The binder, a nanobody, covers a mostly helical surface of a RelE/ParE family toxin from a Bacillales type II toxin-antitoxin system. Here a hydrophobic patch lies between helix and strand, bordered by lysines and acidic residues.

Target sequence: MYDIKFASKRVEKEMKSFSKDEIKMIEEAMNILSKNPRPANLDFGSVNRCTDVKRIKAKRLRVFYMIDDKNAVVQIGKIENRDSHCYGKDPRTWFQSRVC

Starting binder: EVQLLESGGGLVQPGGSLRLSCAASGRLFFVYAIGWFRQAPGKGREFVATISDEGDRTYYGDSVKGRFTISRDNSKNTAYLQMNSLRAEDTAVYYCAADRLLPDLKDPNAPFEYWGQGTQVTVSS

A model of the two together, with the target as the first chain:
């Protein structure tokens, strides 16, 4: 079992902008990641040119996170809705520790 | 989904106090507004109090205003209802509820999505 954490207060604040249905999708994705941080059935992969950052698809949402296998922790750095036209994606700003 | 479990109910004399707790499961308690409702036997469910997701806004039903205080501690995934100056008419099953409906905390009829199983409060002489 992996402990699921949010990488920053910014991510927690962004959580408050999601709809009820989107919150349910996020809760389900977090439960899946806690049991398996690399779920092939959710289109698991790495972010292009930043392979430390992983991604999955949870319905219309994409979840970006880092896996710390040593401590059994998943840190969620960004969640986005593909319909929201998200711009300026720089994974280095999503996490408090160095990435990429 | 969030699961809610109420505790702290019991038998108390008129004028007494009780503190109810609502423990929430899951990782996203901090995004939910929390409400307390009550239902006496043979009556409809009555709004008691609501608190915003950050705890900065609270609203009370007229019958409990000045006597009850709603609060929350997001670090413990728990909300509370402090009930003072209890009266016989406060006898009911008290339910905790959670919902993402931030704009309508003032609406006592706002539908809440998640509900606990309830805890009995009995005020008897």

Numbering is sequential along each chain and follows no antibody scheme. All structures and binding effects here are computed rather than measured. Each step edits the parent sequence, the best design so far.

In the binder's CDR1, R27 rests on target I4 and M30 and hydrogen-bonds to target N31, while F30 touches target F6, E12 and M15. Could R27K/F30Y boost affinity?

Prediction: Yes, it likely boosts binding, and both edits are kept. K27 forms a salt bridge with target D3 and still touches M30. Y30 contacts target E12, M15 and K16, hydrogen-bonding to the E12 backbone. Either new polar contact could explain the gain.

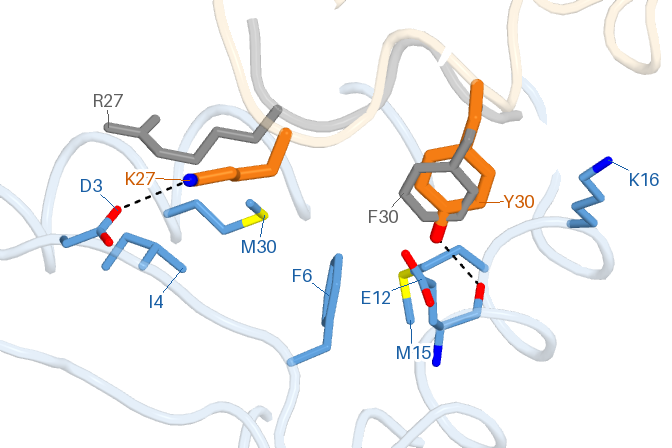
R27K/F30Y near target D3, E12, M15 and M30, with old side chains gray, new ones orange and target residues blue. Throughout, dashed lines are the polar contacts of just the one model drawn; only those that persist from model to model count as bonds in the text.

Binder Y32 hydrogen-bonds to target E27, and D53 in CDR2 pairs with target K16. If we introduce Y32R/D53S, should we expect improvement?

Prediction: No, expect a steep decline. The binder cannot be placed reliably, perhaps because two polar anchors change together.

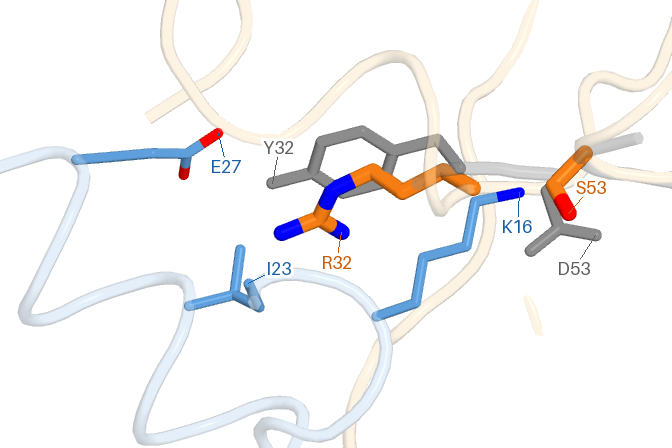
Y32R/D53S overlaid on the parent's pose, near target K16, I23 and E27.

In CDR3, R100 hydrogen-bonds to the backbone of target K16 and F18 and touches K20. Binder L101, P103 and K106 make no lasting contact. What's the verdict on R100P/L101M/P103K/K106S?

Prediction: Favourable, with better modelled binding, so all four are carried forward. P100 lies against target K20 and I23, and M101 reaches target K16, while the other two stay out of contact. Nonpolar packing or a stiffer loop may help, but no single edit can take credit.

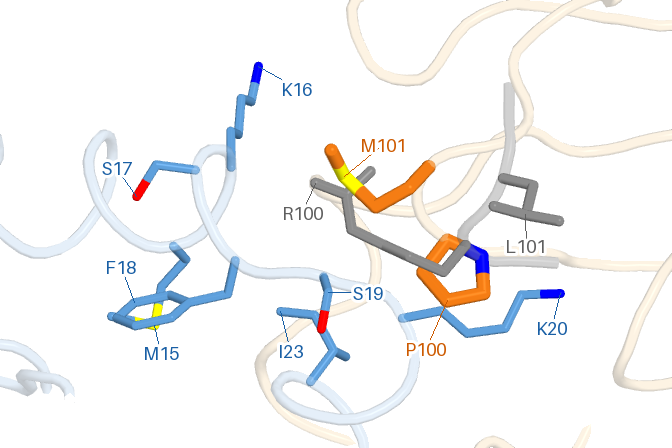
R100P/L101M near target K16, F18, K20 and I23.

Binder Y30 sits by target E12, V31 touches target M15, and V31, Y32 and P100 all meet target I23. What does Y30D/V31A/Y32D/P100A do to the strength of the complex?

Prediction: It weakens the modelled complex greatly, leaving no dependable structure. Small or charged side chains probably cover the hydrophobic patch poorly, and the aspartates would face acidic target E12 and E27.

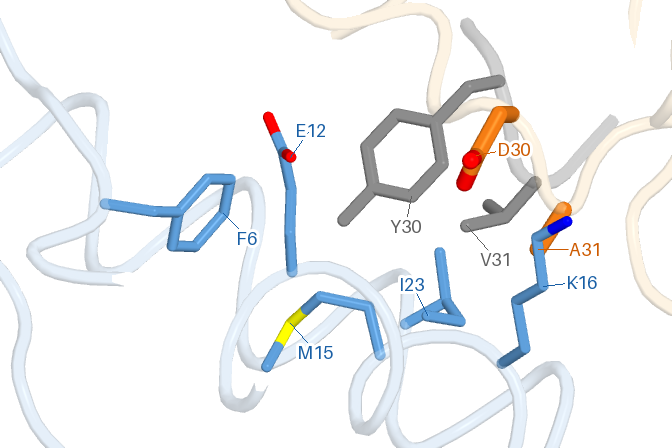
Y30D/V31A overlaid on the parent's pose, near target E12, M15 and I23.

Binder Y30 bonds to the target's E12 backbone, and P100 touches target K20 and I23. What would you expect from Y30F/P100M?

Prediction: Expect weaker binding. F30 touches target F6 but lacks the hydrogen bond, and M100 keeps proline's partners. Binder V31 loses contact with target M15 and I23, so looser neighbouring packing may contribute.

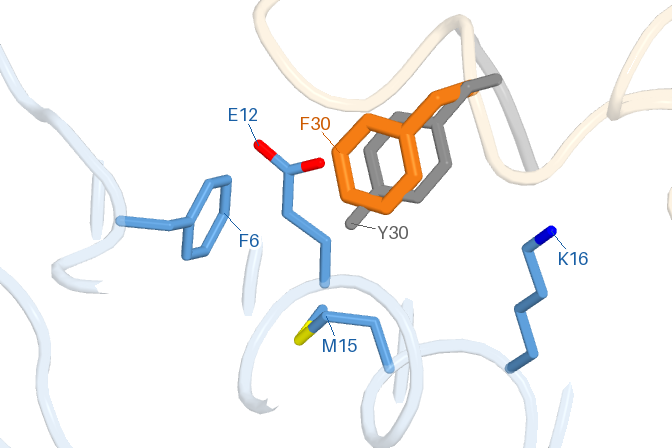
Y30F near target F6, E12, M15 and K16.

Alongside those contacts of Y30 and P100, binder Y32 bonds to target E27 and E54 pairs with target K16. Could Y30F/Y32D/E54L/P100V boost binding?

Prediction: No, it likely reduces binding sharply. No trustworthy pose emerges. Plausible causes include the lost salt bridge and an acid placed beside target E27.

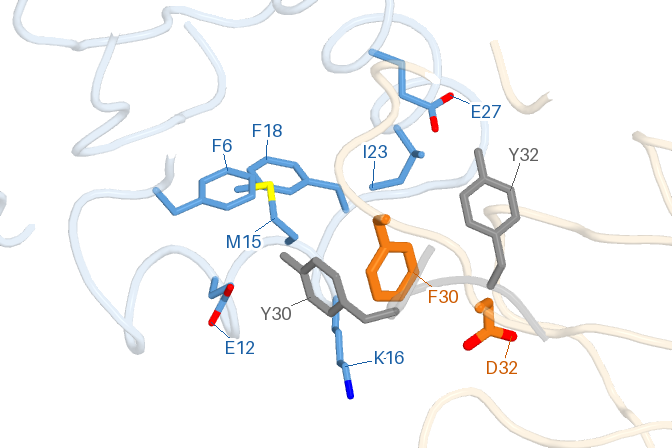
Y30F/Y32D overlaid on the parent's pose, near target E12, M15, I23 and E27.

Binder E54, D99 and E113 form salt bridges across target K16, K20 and K24, and M101 leans on target K16. If we introduce E54Q/D99Y/M101Q/E113Y, should the binder improve?

Prediction: No, expect a large decline. The new contacts are uncertain, but removing three acids probably spoils the charge match with these lysines.

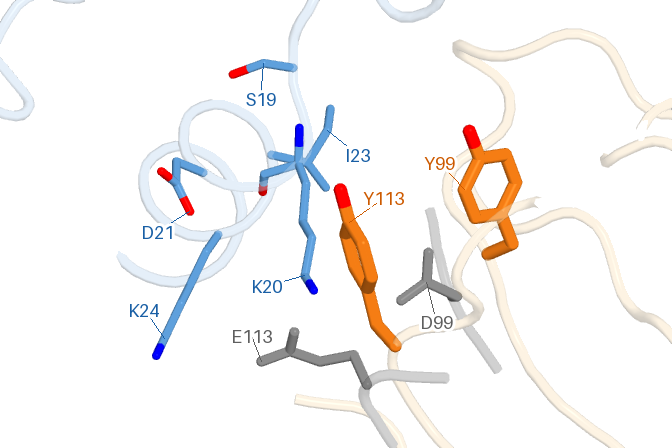
D99Y/E113Y near target K20, I23 and K24.

Binder P100 rests on target K20 and I23, while E113 bridges target K20 and K24. What's the verdict on P100I/E113D?

Prediction: Neutral, with computed binding about the same, so the parent sequence stays. I100 touches the same residues and D113 keeps both salt bridges, suggesting that charge matters more than length at binder position 113.

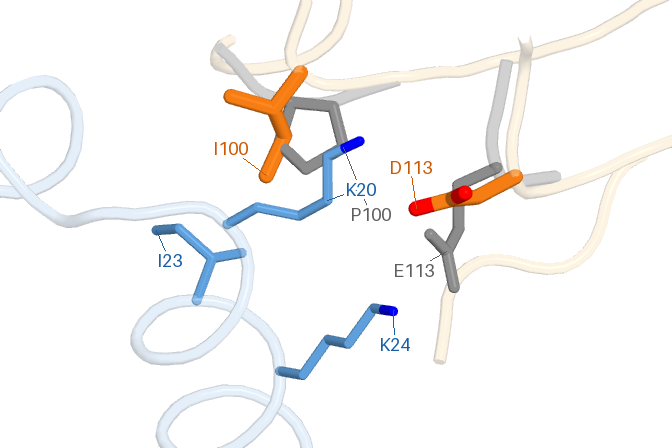
P100I/E113D near target K20, I23 and K24.

Binder Y30 bonds to the target's E12 backbone, and both it and M101 touch target K16. What does Y30F/M101K do to the complex?

Prediction: Nothing notable to its expected strength, and neither edit is kept. F30 loses the hydrogen bond, while K101 bonds to the backbone of target K16 and F18. These effects may cancel, or both may be small.

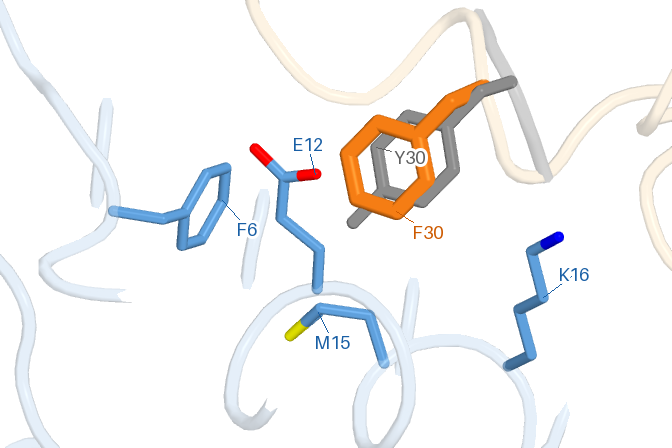
Y30F beside target F6, E12, M15 and K16.

Binder K27 pairs with target D3, and E113 with target K20 and K24. What would you expect from K27R/E113L?

Prediction: Expect weaker binding, most likely. R27 keeps its salt bridge and adds a bond to the target's I4 backbone. L113 touches both lysines but cannot complement their charge, which seems the likelier cause.

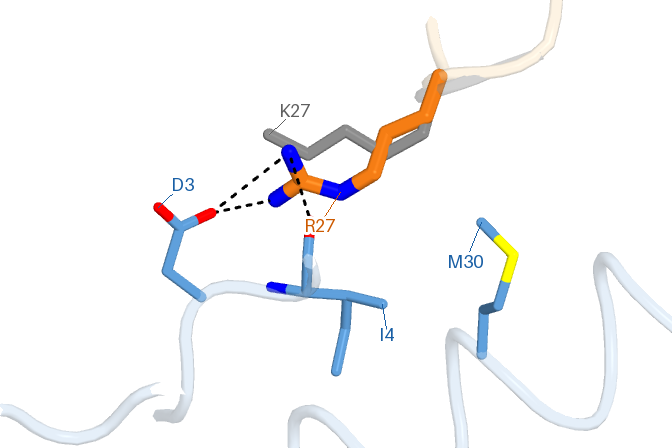
K27R near target D3, I4 and M30.

Binder V31 and Y32 cover target I23, Y32 bonds to target E27, D99 pairs with target K20, and Y114 grazes target K24 and E27. Could V31I/Y32S/D99Y/Y114L boost affinity?

Prediction: No, it likely cuts binding severely. The binder finds no convincing placement, possibly because it loses both the Y32 ring and the D99 charge.

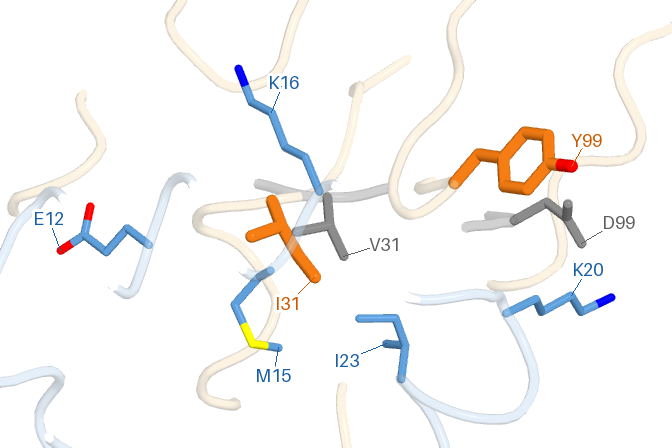
V31I/D99Y near target M15, K20 and I23.

L102, in CDR3, makes no persistent contact with the target. If we introduce L102R, should we expect improvement?

Prediction: Yes, improvement is expected, and the edit joins the parent sequence. R102 makes no persistent contact either, and binder V31 slips off target M15. The contacts do not explain this gain.

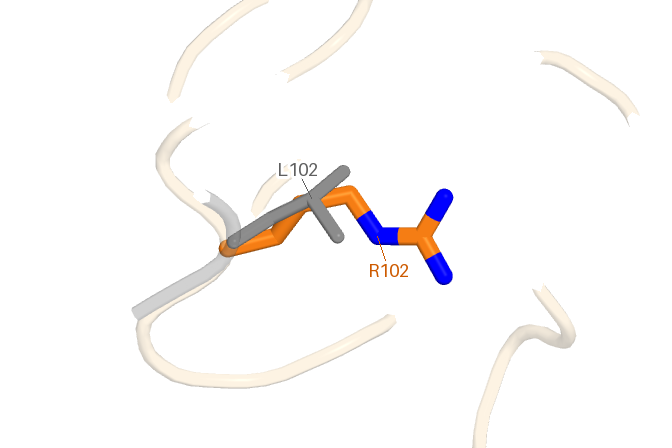
L102R, with no target residue near enough to draw.

Binder K27 meets target D3 and M30, while L28 nestles among target F6, M15, I23 and E27. What's the verdict on K27G/L28M?

Prediction: Unfavourable, with weaker predicted binding. M28 extends to target I26 and M30, but G27 only brushes target E27. The wider packing may not repay a lost salt bridge and a more flexible backbone.

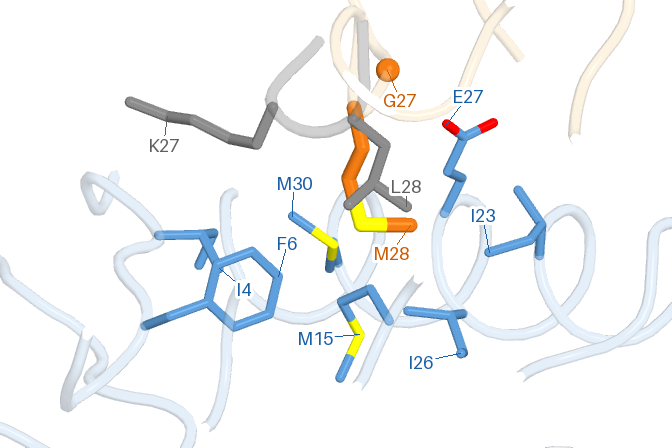
K27G/L28M near target F6, M15, I23, I26, E27 and M30.

Binder Y30 lies across target E12, M15 and K16, bonding to the E12 backbone. What does Y30S do to the strength of the complex?

Prediction: It is expected to weaken it greatly, and no reliable pose remains. Serine keeps a hydroxyl, but is probably too short to reach that backbone or replace the ring's packing.

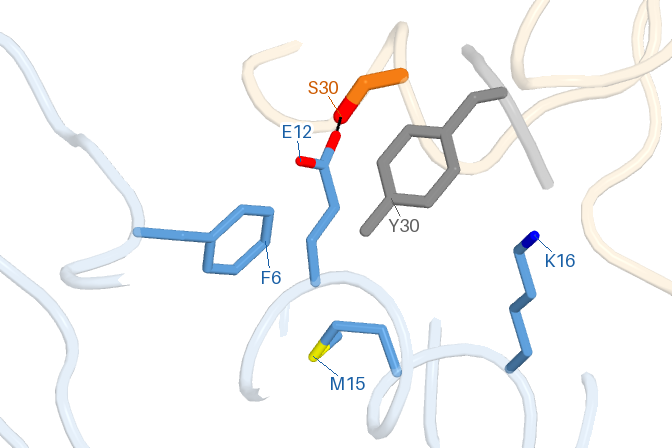
Y30S near target F6, E12, M15 and K16.

Neither N109 nor F112 in CDR3 holds a contact with the target. What would you expect from N109G/F112Y?

Prediction: Expect roughly unchanged binding, so the parent sequence stands. Neither replacement engages the target, which probably explains the indifference.

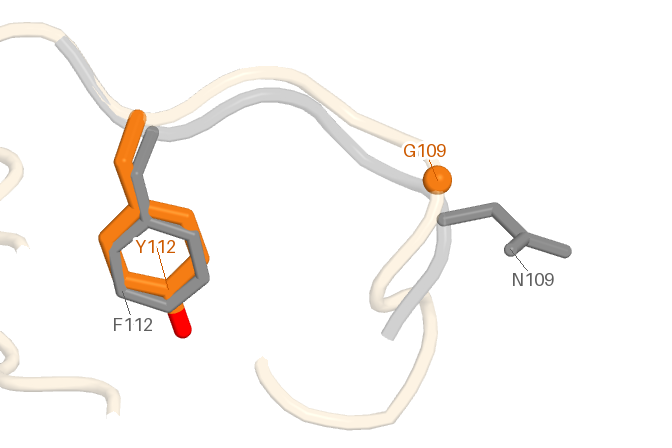
N109G/F112Y, with no target residue close enough to show.

Binder Y32 both rests against target E27 and hydrogen-bonds to it. Could Y32I boost binding?

Prediction: No, it likely reduces binding drastically, and the binder's position becomes uncertain. Hydrophobic bulk alone seems insufficient, as isoleucine offers neither a flat ring nor a hydroxyl.

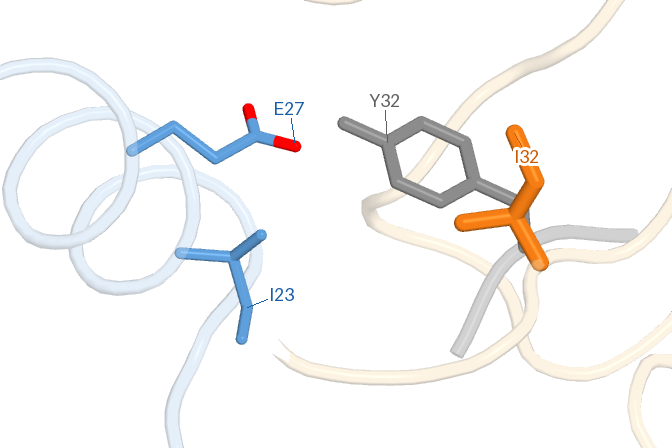
Y32I overlaid on the parent's pose, near target I23 and E27.

Binder V31 touches target I23, P100 touches target K20, E113 pairs with target K20 and K24, and Y114 skims target K24 and E27. If we introduce V31Q/P100I/E113P/Y114N, should the binder improve?

Prediction: No, expect a major decline, with no well-defined complex. Lost salt bridges, a polar group on the hydrophobic patch and proline's backbone constraint could each contribute.

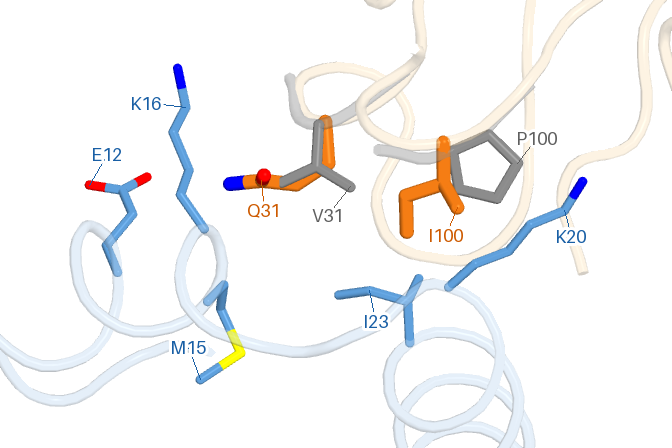
V31Q/P100I overlaid on the parent's pose, near target M15, K20 and I23.

The best design overall carries R27K/F30Y/R100P/L101M/L102R/P103K/K106S. It is predicted to bind far better than the starting binder, and its interface is modelled with confidence.

Final binder: EVQLLESGGGLVQPGGSLRLSCAASGKLFYVYAIGWFRQAPGKGREFVATISDEGDRTYYGDSVKGRFTISRDNSKNTAYLQMNSLRAEDTAVYYCAADPMRKDLSDPNAPFEYWGQGTQVTVSS

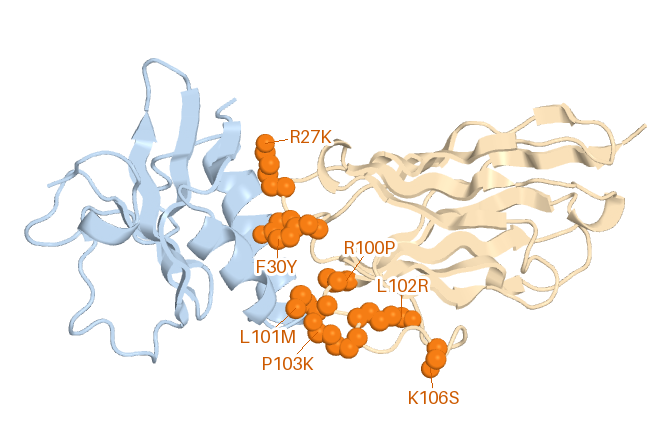
The whole final complex, with the target pale blue, the binder pale orange and side chains that differ from the start as orange spheres.

The predictions favour a CDR1 that covers the target's hydrophobic patch and bonds to its rim. Nonpolar binder L28 and V31 supply the cover, and a positive side chain at 27 meets target D3. The clearest evidence concerns the tyrosines at binder positions 30 and 32, which combine packing with hydrogen bonds to the target's E12 backbone and to E27. Y30S and Y32I are each very costly alone, although phenylalanine at 30 is tolerated in one combination.

They also favour acids at binder positions 53, 54, 99 and 113, facing target K16, K20 and K24, though this rests on combined edits. In CDR3, P100 and M101 provide packing with some room for substitution, and R102 helps for reasons the contacts leave open. For the best predicted binding, avoid removing the CDR1 rings, placing acids beside target E12 or E27, or leaving the target's lysines without acidic partners.